# Side-chain swaps in a nanobody against a PilZ domain-containing protein

The target is a PilZ domain-containing protein from Alkalimarinus.

Target sequence: MPLAAEKRKHPRIKVSFDVEVRHPLNGVAHYQTRDMSDTGMFVISKASEIVAQEGEIVRVLIETASFVEPMTVDMRVVRHTSDGKALSFI

Starting nanobody, numbered sequentially along the chain: DVQLVESGGGVVQPGGSLRLSCVASGYTGRFLLMGWYRQAPGKEREKVAHILLASITSYADSAKGRFTISRDESKNTVYLQMNSLRPEDTAAYYCRAYDGESDIIYWGQGTLVTVSS

This is the structural model for those sequences.
Amino acid sequence: MPLAAEKRKHPRIKVSFDVEVRHPLNGVAHYQTRDMSDTGMFVISKASEIVAQEGEIVRVLIETASFVEPMTVDMRVVRHTSDGKALSFI
Amino acid sequence: DVQLVESGGGVVQPGGSLRLSCVASGYTGRFLLMGWYRQAPGKEREKVAHILLASITSYADSAKGRFTISRDESKNTVYLQMNSLRPEDTAAYYCRAYDGESDIIYWGQGTLVTVSS
Repeated sequence: MPLAAEKRKHPRIKVSFDVEVRHPLNGVAHYQTRDMSDTGMFVISKASEIVAQEGEIVRVLIETASFVEPMTVDMRVVRHTSDGKALSFI
Repeated sequence: DVQLVESGGGVVQPGGSLRLSCVASGYTGRFLLMGWYRQAPGKEREKVAHILLASITSYADSAKGRFTISRDESKNTVYLQMNSLRPEDTAAYYCRAYDGESDIIYWGQGTLVTVSS
């Protein structure tokens, strides 16, 4: 697949672990992930649980013992849905 | 069954470079996190570098600016490019892979890196 292989893979990995989402002004919320991919993650939340607006940047702490140490990544809020939030890596 | 096999270790003079490889066999999914650890004689195993998914990397302070982790998913392989090597980099280097869907951690058997004049 030579010419059509530009973005060959965006598989989502179904993972469920806790993340802390920190908005610089609005505080902190805790969510569980539904999945992750090369482009971001989806976290489970109710539509009314909005810490950050679409387009805003949040700091996400991934905290699972399986990582040995916590990882912090900056992410952009892409979309709110009735089931959760889509976040993209920057 | 899943096996991680490291290669690329050896003896090199200070200032030299080595490229470590870790090939996963017996696995058809995608590891969520892969990384390199090292252990010098008489010391505890310590993180060198992690790669989350395709490109989100994290490095120990001792590795920043000198080492680069990367992966080639078509070959189920993770690499550690080590430049500007120092005697204190002498250690056994271990590959680690985490399968996020099954919550299983795999370790390789290690490859020895010796930096001496």

All structures and binding changes described here are computed predictions, not experimental observations.

## Design 1: I56L

Carrying I56L, the binder forms a weaker predicted interaction than the starting sequence, which remains the incumbent, or best design so far. In CDR2, Ile56 rests against the target's Phe89, whereas leucine lies against target Met71 and Val73 instead. Binder Leu53 also leaves Phe89, suggesting that nonpolar contact with this ring matters.

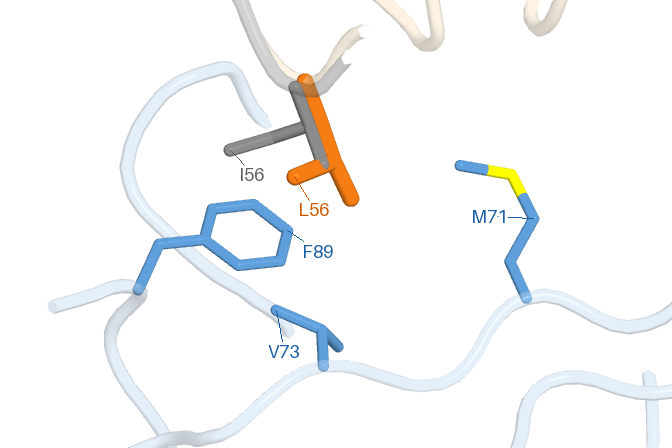
The I56L swap, with the old side chain in gray, the new one in orange, and target Met71, Val73 and Phe89 in blue. Here and below, any dashes link polar atoms that lie close in one sampled model; some don't hold up in repeat predictions, and the text doesn't count them.

## Design 2: L53K

If the binder is given L53K, it is predicted to bind far worse than the incumbent. Leu53 in CDR2 covers the target's Met36, Ser37 and Phe89. With lysine, the complex cannot be modelled reliably, perhaps because a charge is costly to bury on this largely nonpolar patch.

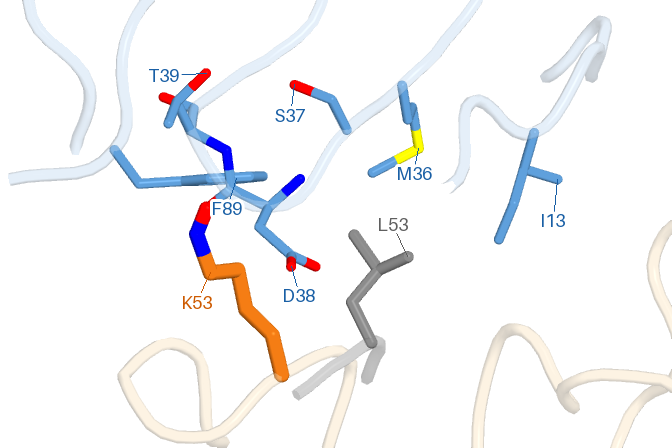
L53K among target Ile13, Met36, Ser37, Asp38, Thr39 and Phe89.

## Design 3: R96T

Following R96T, the binder is expected to bind less tightly than the incumbent. Arg96 in CDR3 donates a hydrogen bond to the backbone of target Ser66. Threonine seems too short to replace it and only grazes target Phe67. Binder Leu32 and Leu52 also lose their hold on that ring.

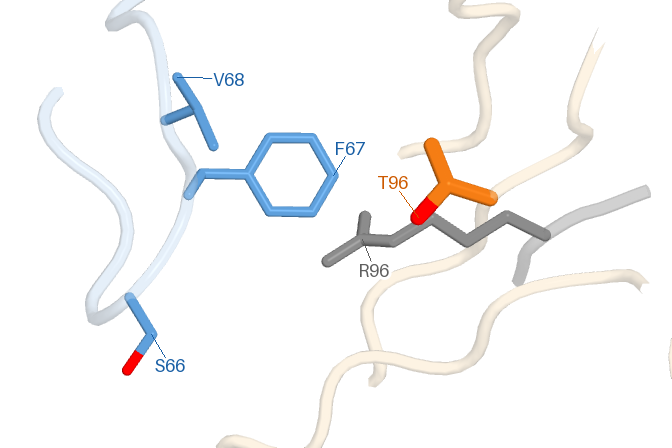
R96T beside target Ser66, Phe67 and Val68.

## Design 4: Y98I

With Y98I, the modelled interaction is weaker than the incumbent's. The ring of Tyr98 in CDR3 lies against the target's Ser66 and Phe67, while isoleucine finds no lasting partner. A shorter, branched side chain probably cannot cover the same surface.

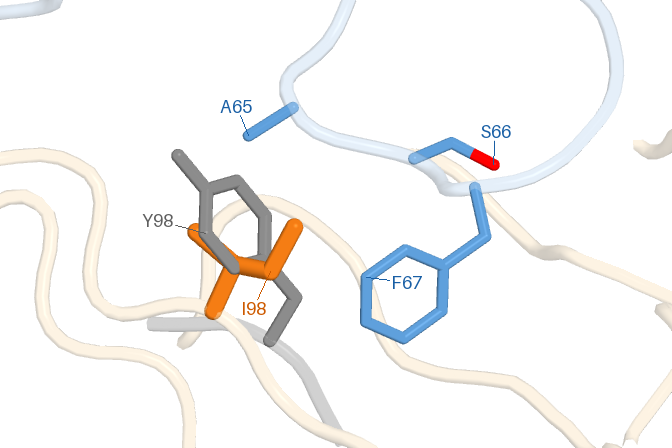
Y98I near target Ala65, Ser66 and Phe67.

## Design 5: Y98W and G100E

Given Y98W and G100E together, the binder is expected to bind about as well as the incumbent, and neither swap is kept. Trp98 touches the target's Phe17, Thr64 and Ser66 and hydrogen-bonds to that serine, but gives up Phe67. Further along CDR3, Gly100 brushes target Val15, while glutamate makes no stable contact. Another aromatic ring seems acceptable at 98, although the swaps could offset each other.

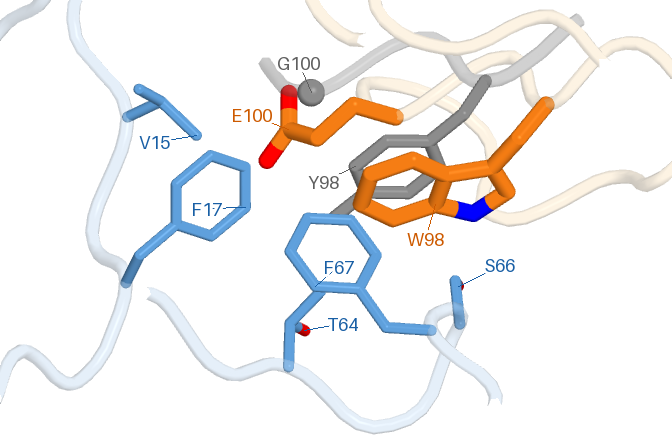
Y98W and G100E with target Val15, Phe17, Thr64, Ser66 and Phe67.

## Design 6: L32R

After L32R, the binder is predicted to bind far less tightly than the incumbent. Leu32 in CDR1 nestles among the target's Ile13, Phe17 and Phe67. The arginine variant has no dependable placement on the target, plausibly because these hydrophobic side chains offer nothing to balance its charge.

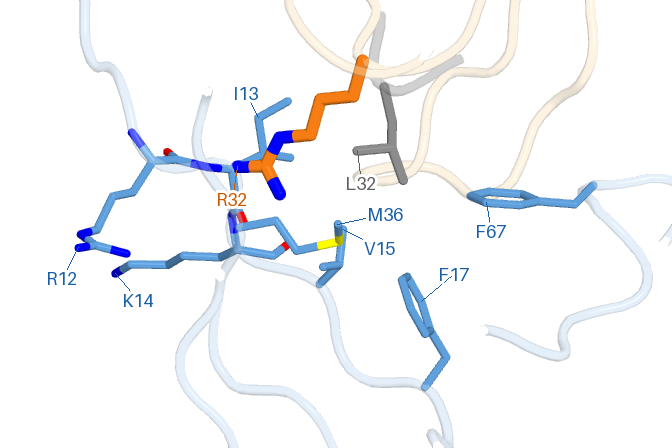
L32R, overlaid on the earlier design's pose, among target Ile13, Val15, Phe17, Met36 and Phe67.

## Design 7: T28S and A54G

Carrying T28S and A54G, the binder forms a stronger predicted interaction and becomes the incumbent. Position 28 in CDR1 has no regular target partner before or after. Gly54 in CDR2 keeps alanine's backbone hydrogen bond to target Asp38, and binder Arg30 and Glu73 gain contact with target His10. Glycine may let the loop settle more comfortably, but neither swap is tested alone.

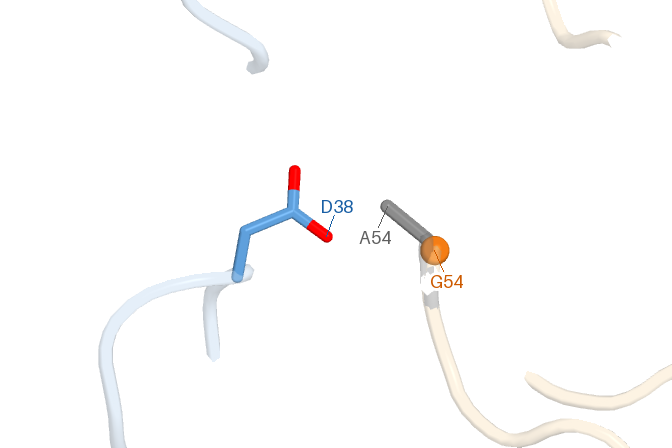
A54G next to target Asp38.

## Design 8: Y98L

If the new incumbent is given Y98L, it is predicted to bind worse. Its Tyr98 reaches the target's Phe17, Ser66 and Phe67, and leucine keeps the latter pair but misses Phe17. Together with the isoleucine result, this suggests that a broad, flat ring offers something hydrophobicity alone does not.

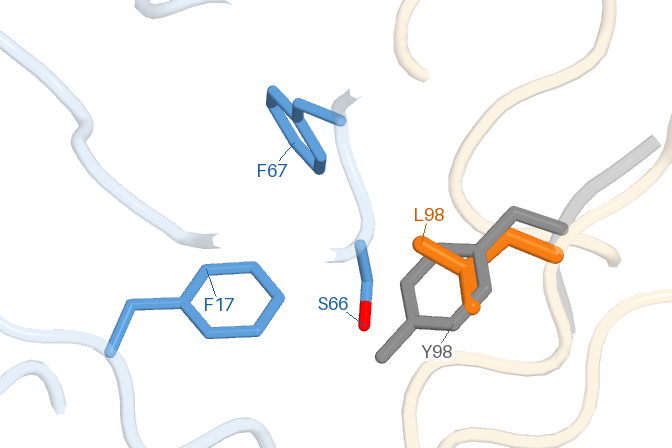
Y98L against target Phe17, Ser66 and Phe67.

## Design 9: R30K and Y98E

Following R30K and Y98E, the binder is expected to bind far less tightly. In the incumbent, Arg30 of CDR1 touches target His10 and forms a salt bridge with Asp38, while binder Tyr98 meets target Phe17, Ser66 and Phe67. The variant's contacts are too uncertain to read. A carboxylate beside phenylalanines is a plausible cause, but the lysine may contribute.

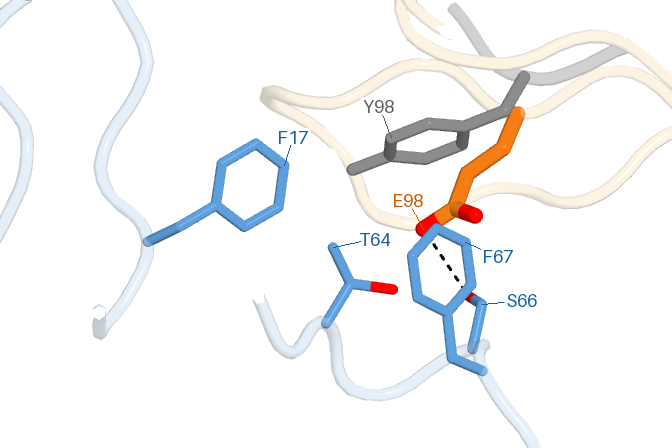
Y98E with target Phe17, Thr64, Ser66 and Phe67.

## Design 10: G100Y

With G100Y, the computed interaction is weaker than the incumbent's. Where glycine only skims target Val15, tyrosine presses against Val15 and Phe17 and hydrogen-bonds to the backbone of Ser16. However, binder Leu32 loses target Ile13 and Phe67, and binder Leu52 loses target Met36. The added bulk may gain local contacts at the expense of more valuable central ones.

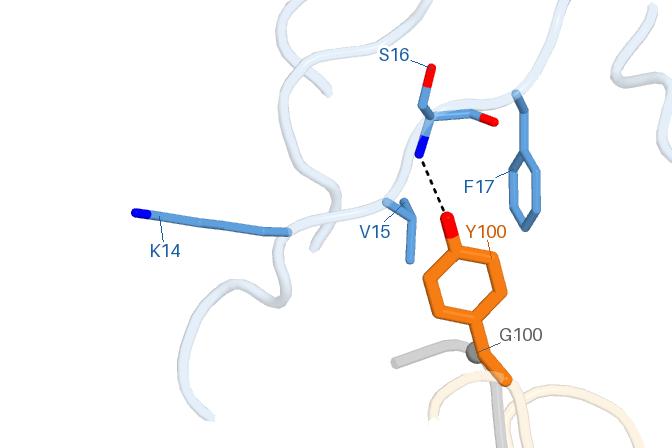
G100Y alongside target Lys14, Val15, Ser16 and Phe17.

## Design 11: I56P

Given I56P, the binder is expected to bind better, and this design becomes the incumbent. Proline keeps target Phe89 and adds Val73. Binder Leu52 takes over Leu53's contact with Phe89, while binder Leu32 and Leu53 gain target Met36 and Ile13, respectively. The rigid, nonpolar ring may shape CDR2 to this surface, outweighing the loss of binder Arg30's salt bridge to target Asp38.

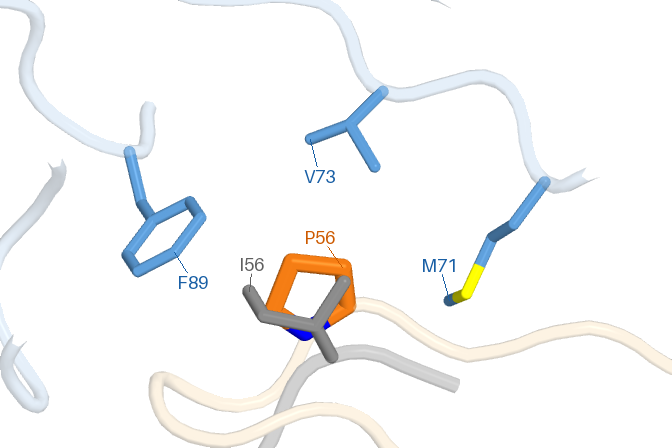
I56P beside target Met71, Val73 and Phe89.

## Design 12: T57G

After T57G, the binder is predicted to bind less tightly than the new incumbent. Thr57 in CDR2 makes only glancing contact with target Met71, and glycine has no steady partner. Neighbouring binder Pro56 comes away from target Val73 and Phe89, so threonine may serve mainly to support the loop's shape.

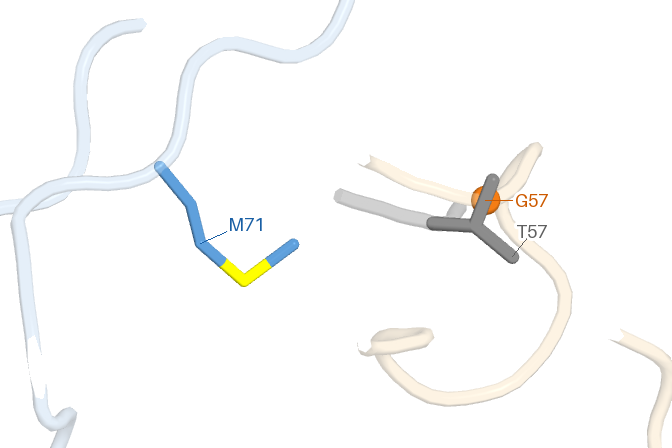
T57G near target Met71.

## Design 13: P56E

Carrying P56E, the binder forms a far weaker predicted interaction than the incumbent. Glutamate touches the same target residues as proline, Val73 and Phe89. The likely difference is chemical, since a carboxylate must shed water to lie on these nonpolar side chains and gets little in return. Proline's backbone restraint is also gone.

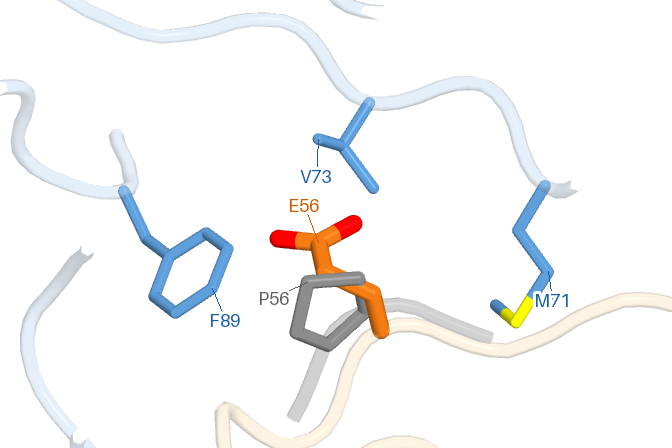
P56E with target Met71, Val73 and Phe89.

## Design 14: T57A

If the incumbent is given T57A, it is predicted to bind far worse. Alanine loses threonine's light touch on target Met71, while binder Leu53 and Glu101 part from target Ile13 and Lys14, respectively. This again suggests an indirect role for threonine, though the contacts do not explain why alanine costs more than glycine.

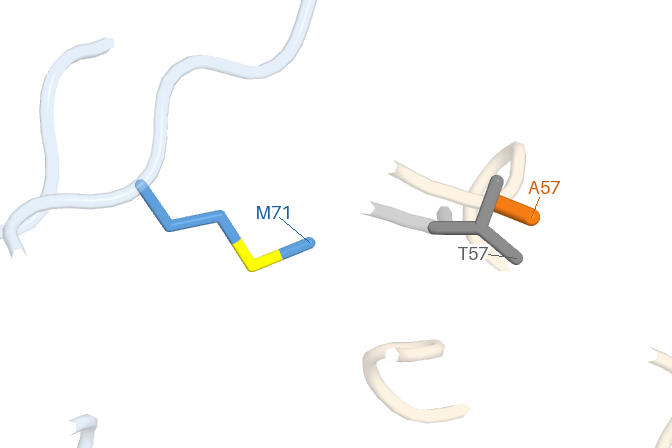
T57A near target Met71.

## Design 15: H50V

Following H50V, the binder is expected to bind less tightly than the incumbent. His50 in CDR2 just reaches target Phe67, and valine just reaches target Met71 instead. Binder Leu53 loses contact with target Asp38, but such small changes offer no clear explanation.

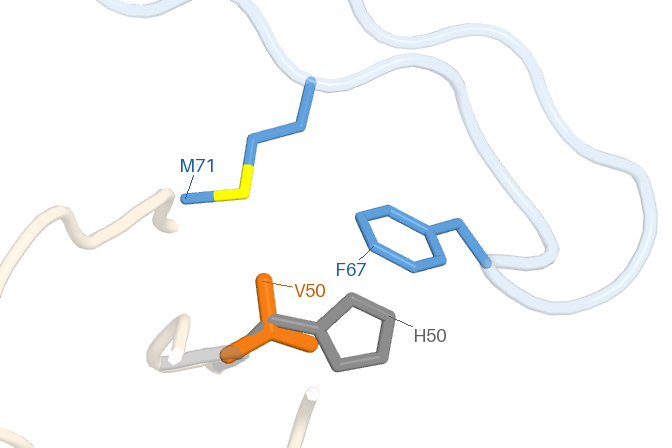
H50V with target Phe67 and Met71.

## Design 16: R30K and T57E

With R30K and T57E, the modelled interaction is far weaker than the incumbent's. Lys30 trades arginine's contact with target His10 for Ile13 and a salt bridge to Asp38. Glu57, like threonine, scarcely meets target Met71, and binder Glu101 loses its packing and hydrogen bond with target Lys14. The other swaps at 57 make T57E a suspect, but its share cannot be isolated.

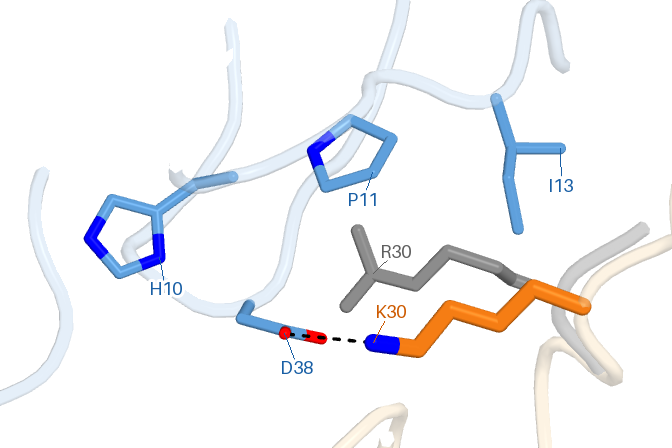
R30K among target His10, Pro11, Ile13 and Asp38.

## Design 17: L52I

Given L52I, the binder is expected to bind far worse than the incumbent. Leu52 in CDR2 spans the target's Met36, Phe67, Met71 and Phe89, whereas isoleucine retains only Phe67 and Met71. Binder Glu101 also releases target Lys14. Leucine and isoleucine are isomers, so the penalty probably reflects shape, with branching nearer the backbone spoiling a close fit.

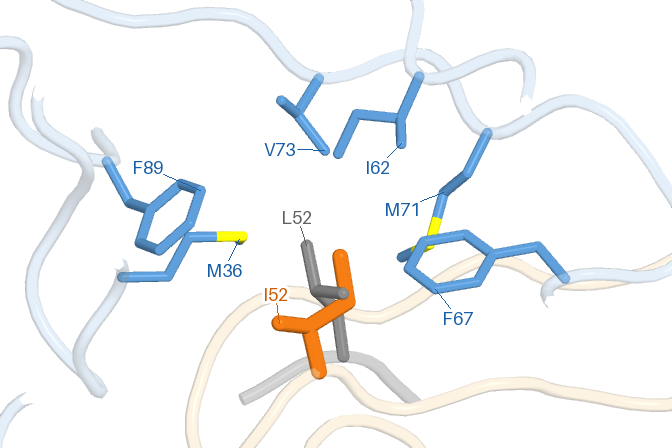
L52I amid target Met36, Ile62, Phe67, Met71, Val73 and Phe89.

## Design 18: L53Q

After L53Q, the binder is predicted to bind far less tightly than the incumbent. Glutamine preserves leucine's contacts with target Ser37 and Asp38 and adds a hydrogen bond to Asp38, but loses Ile13. Binder Glu101 again leaves target Lys14. As with lysine, a polar tip appears to be a poor substitute for hydrophobic packing here.

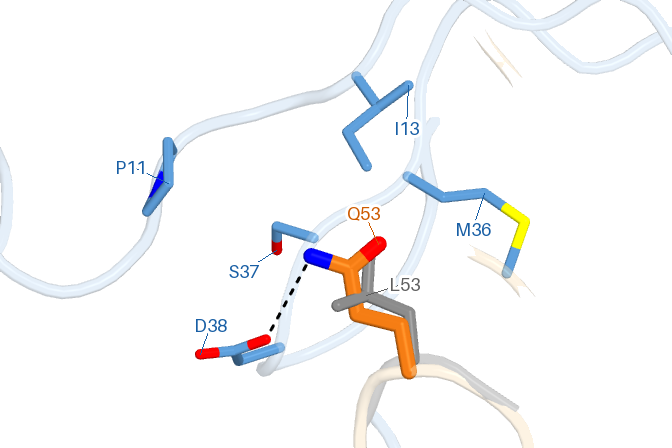
L53Q among target Pro11, Ile13, Met36, Ser37 and Asp38.

## Design 19: S55G

Carrying S55G, the binder forms a stronger predicted interaction and becomes the incumbent. Neither serine nor glycine at this CDR2 position touches the target consistently, yet binder Arg30 regains its salt bridge with target Asp38. That bridge also returns in designs predicted to be weaker, so it is an incomplete explanation. Glycine may ease the turn between binder Gly54 and Pro56.

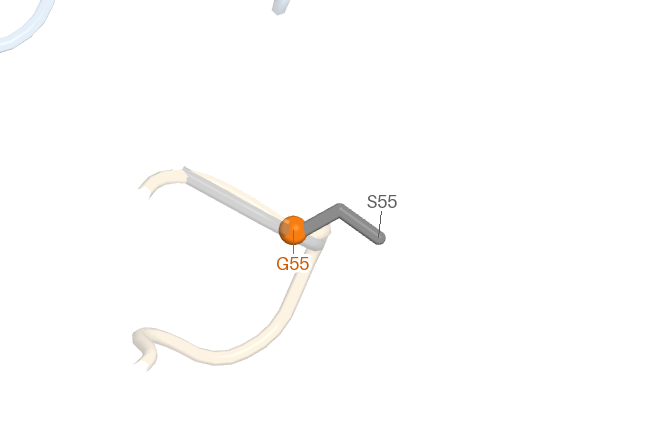
S55G, with no target residue close enough to be drawn.

## The final design and what the target wants

Design 19 is the best overall. It carries T28S, A54G, S55G and I56P, and is predicted to bind far better than the starting nanobody.

Final sequence: DVQLVESGGGVVQPGGSLRLSCVASGYSGRFLLMGWYRQAPGKEREKVAHILLGGPTSYADSAKGRFTISRDESKNTVYLQMNSLRPEDTAAYYCRAYDGESDIIYWGQGTLVTVSS

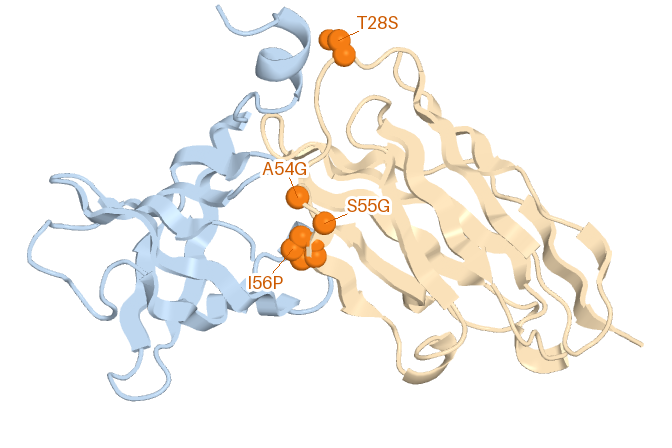
The final complex, with the target in pale blue, the binder in pale orange and the side chains that differ from the start as orange spheres.

The predictions favor a hydrophobic centre, with binder leucines at 32, 52 and 53 covering the target's Ile13, Phe17, Met36, Phe67, Met71 and Phe89. They also favor proline at 56 against target Val73 and Phe89, and an aromatic ring at 98 against target Ser66 and Phe67. CDR2 is predicted to do best with glycines at 54 and 55 and with His50 and Thr57 retained, probably for loop shape, although Gly54 is only tested alongside Ser28.

Polar contacts surround this centre in the final model. Binder Arg96, preferred over threonine, joins Tyr98 and Asp103 in hydrogen-bonding to target Ser66. Binder Arg30 and Lys47 pair with target Asp38 and Glu69, respectively, and binder Glu101 holds target Lys14, a contact lost in several of the largest predicted setbacks.

The predictions argue against charged or polar replacements at binder positions 32, 53 and 56, altered branching at 52, aliphatic side chains at 98, trimming at 57 and tyrosine at 100. Overall, they favor preserving the close nonpolar fit over adding a hydrogen bond or salt bridge at its expense.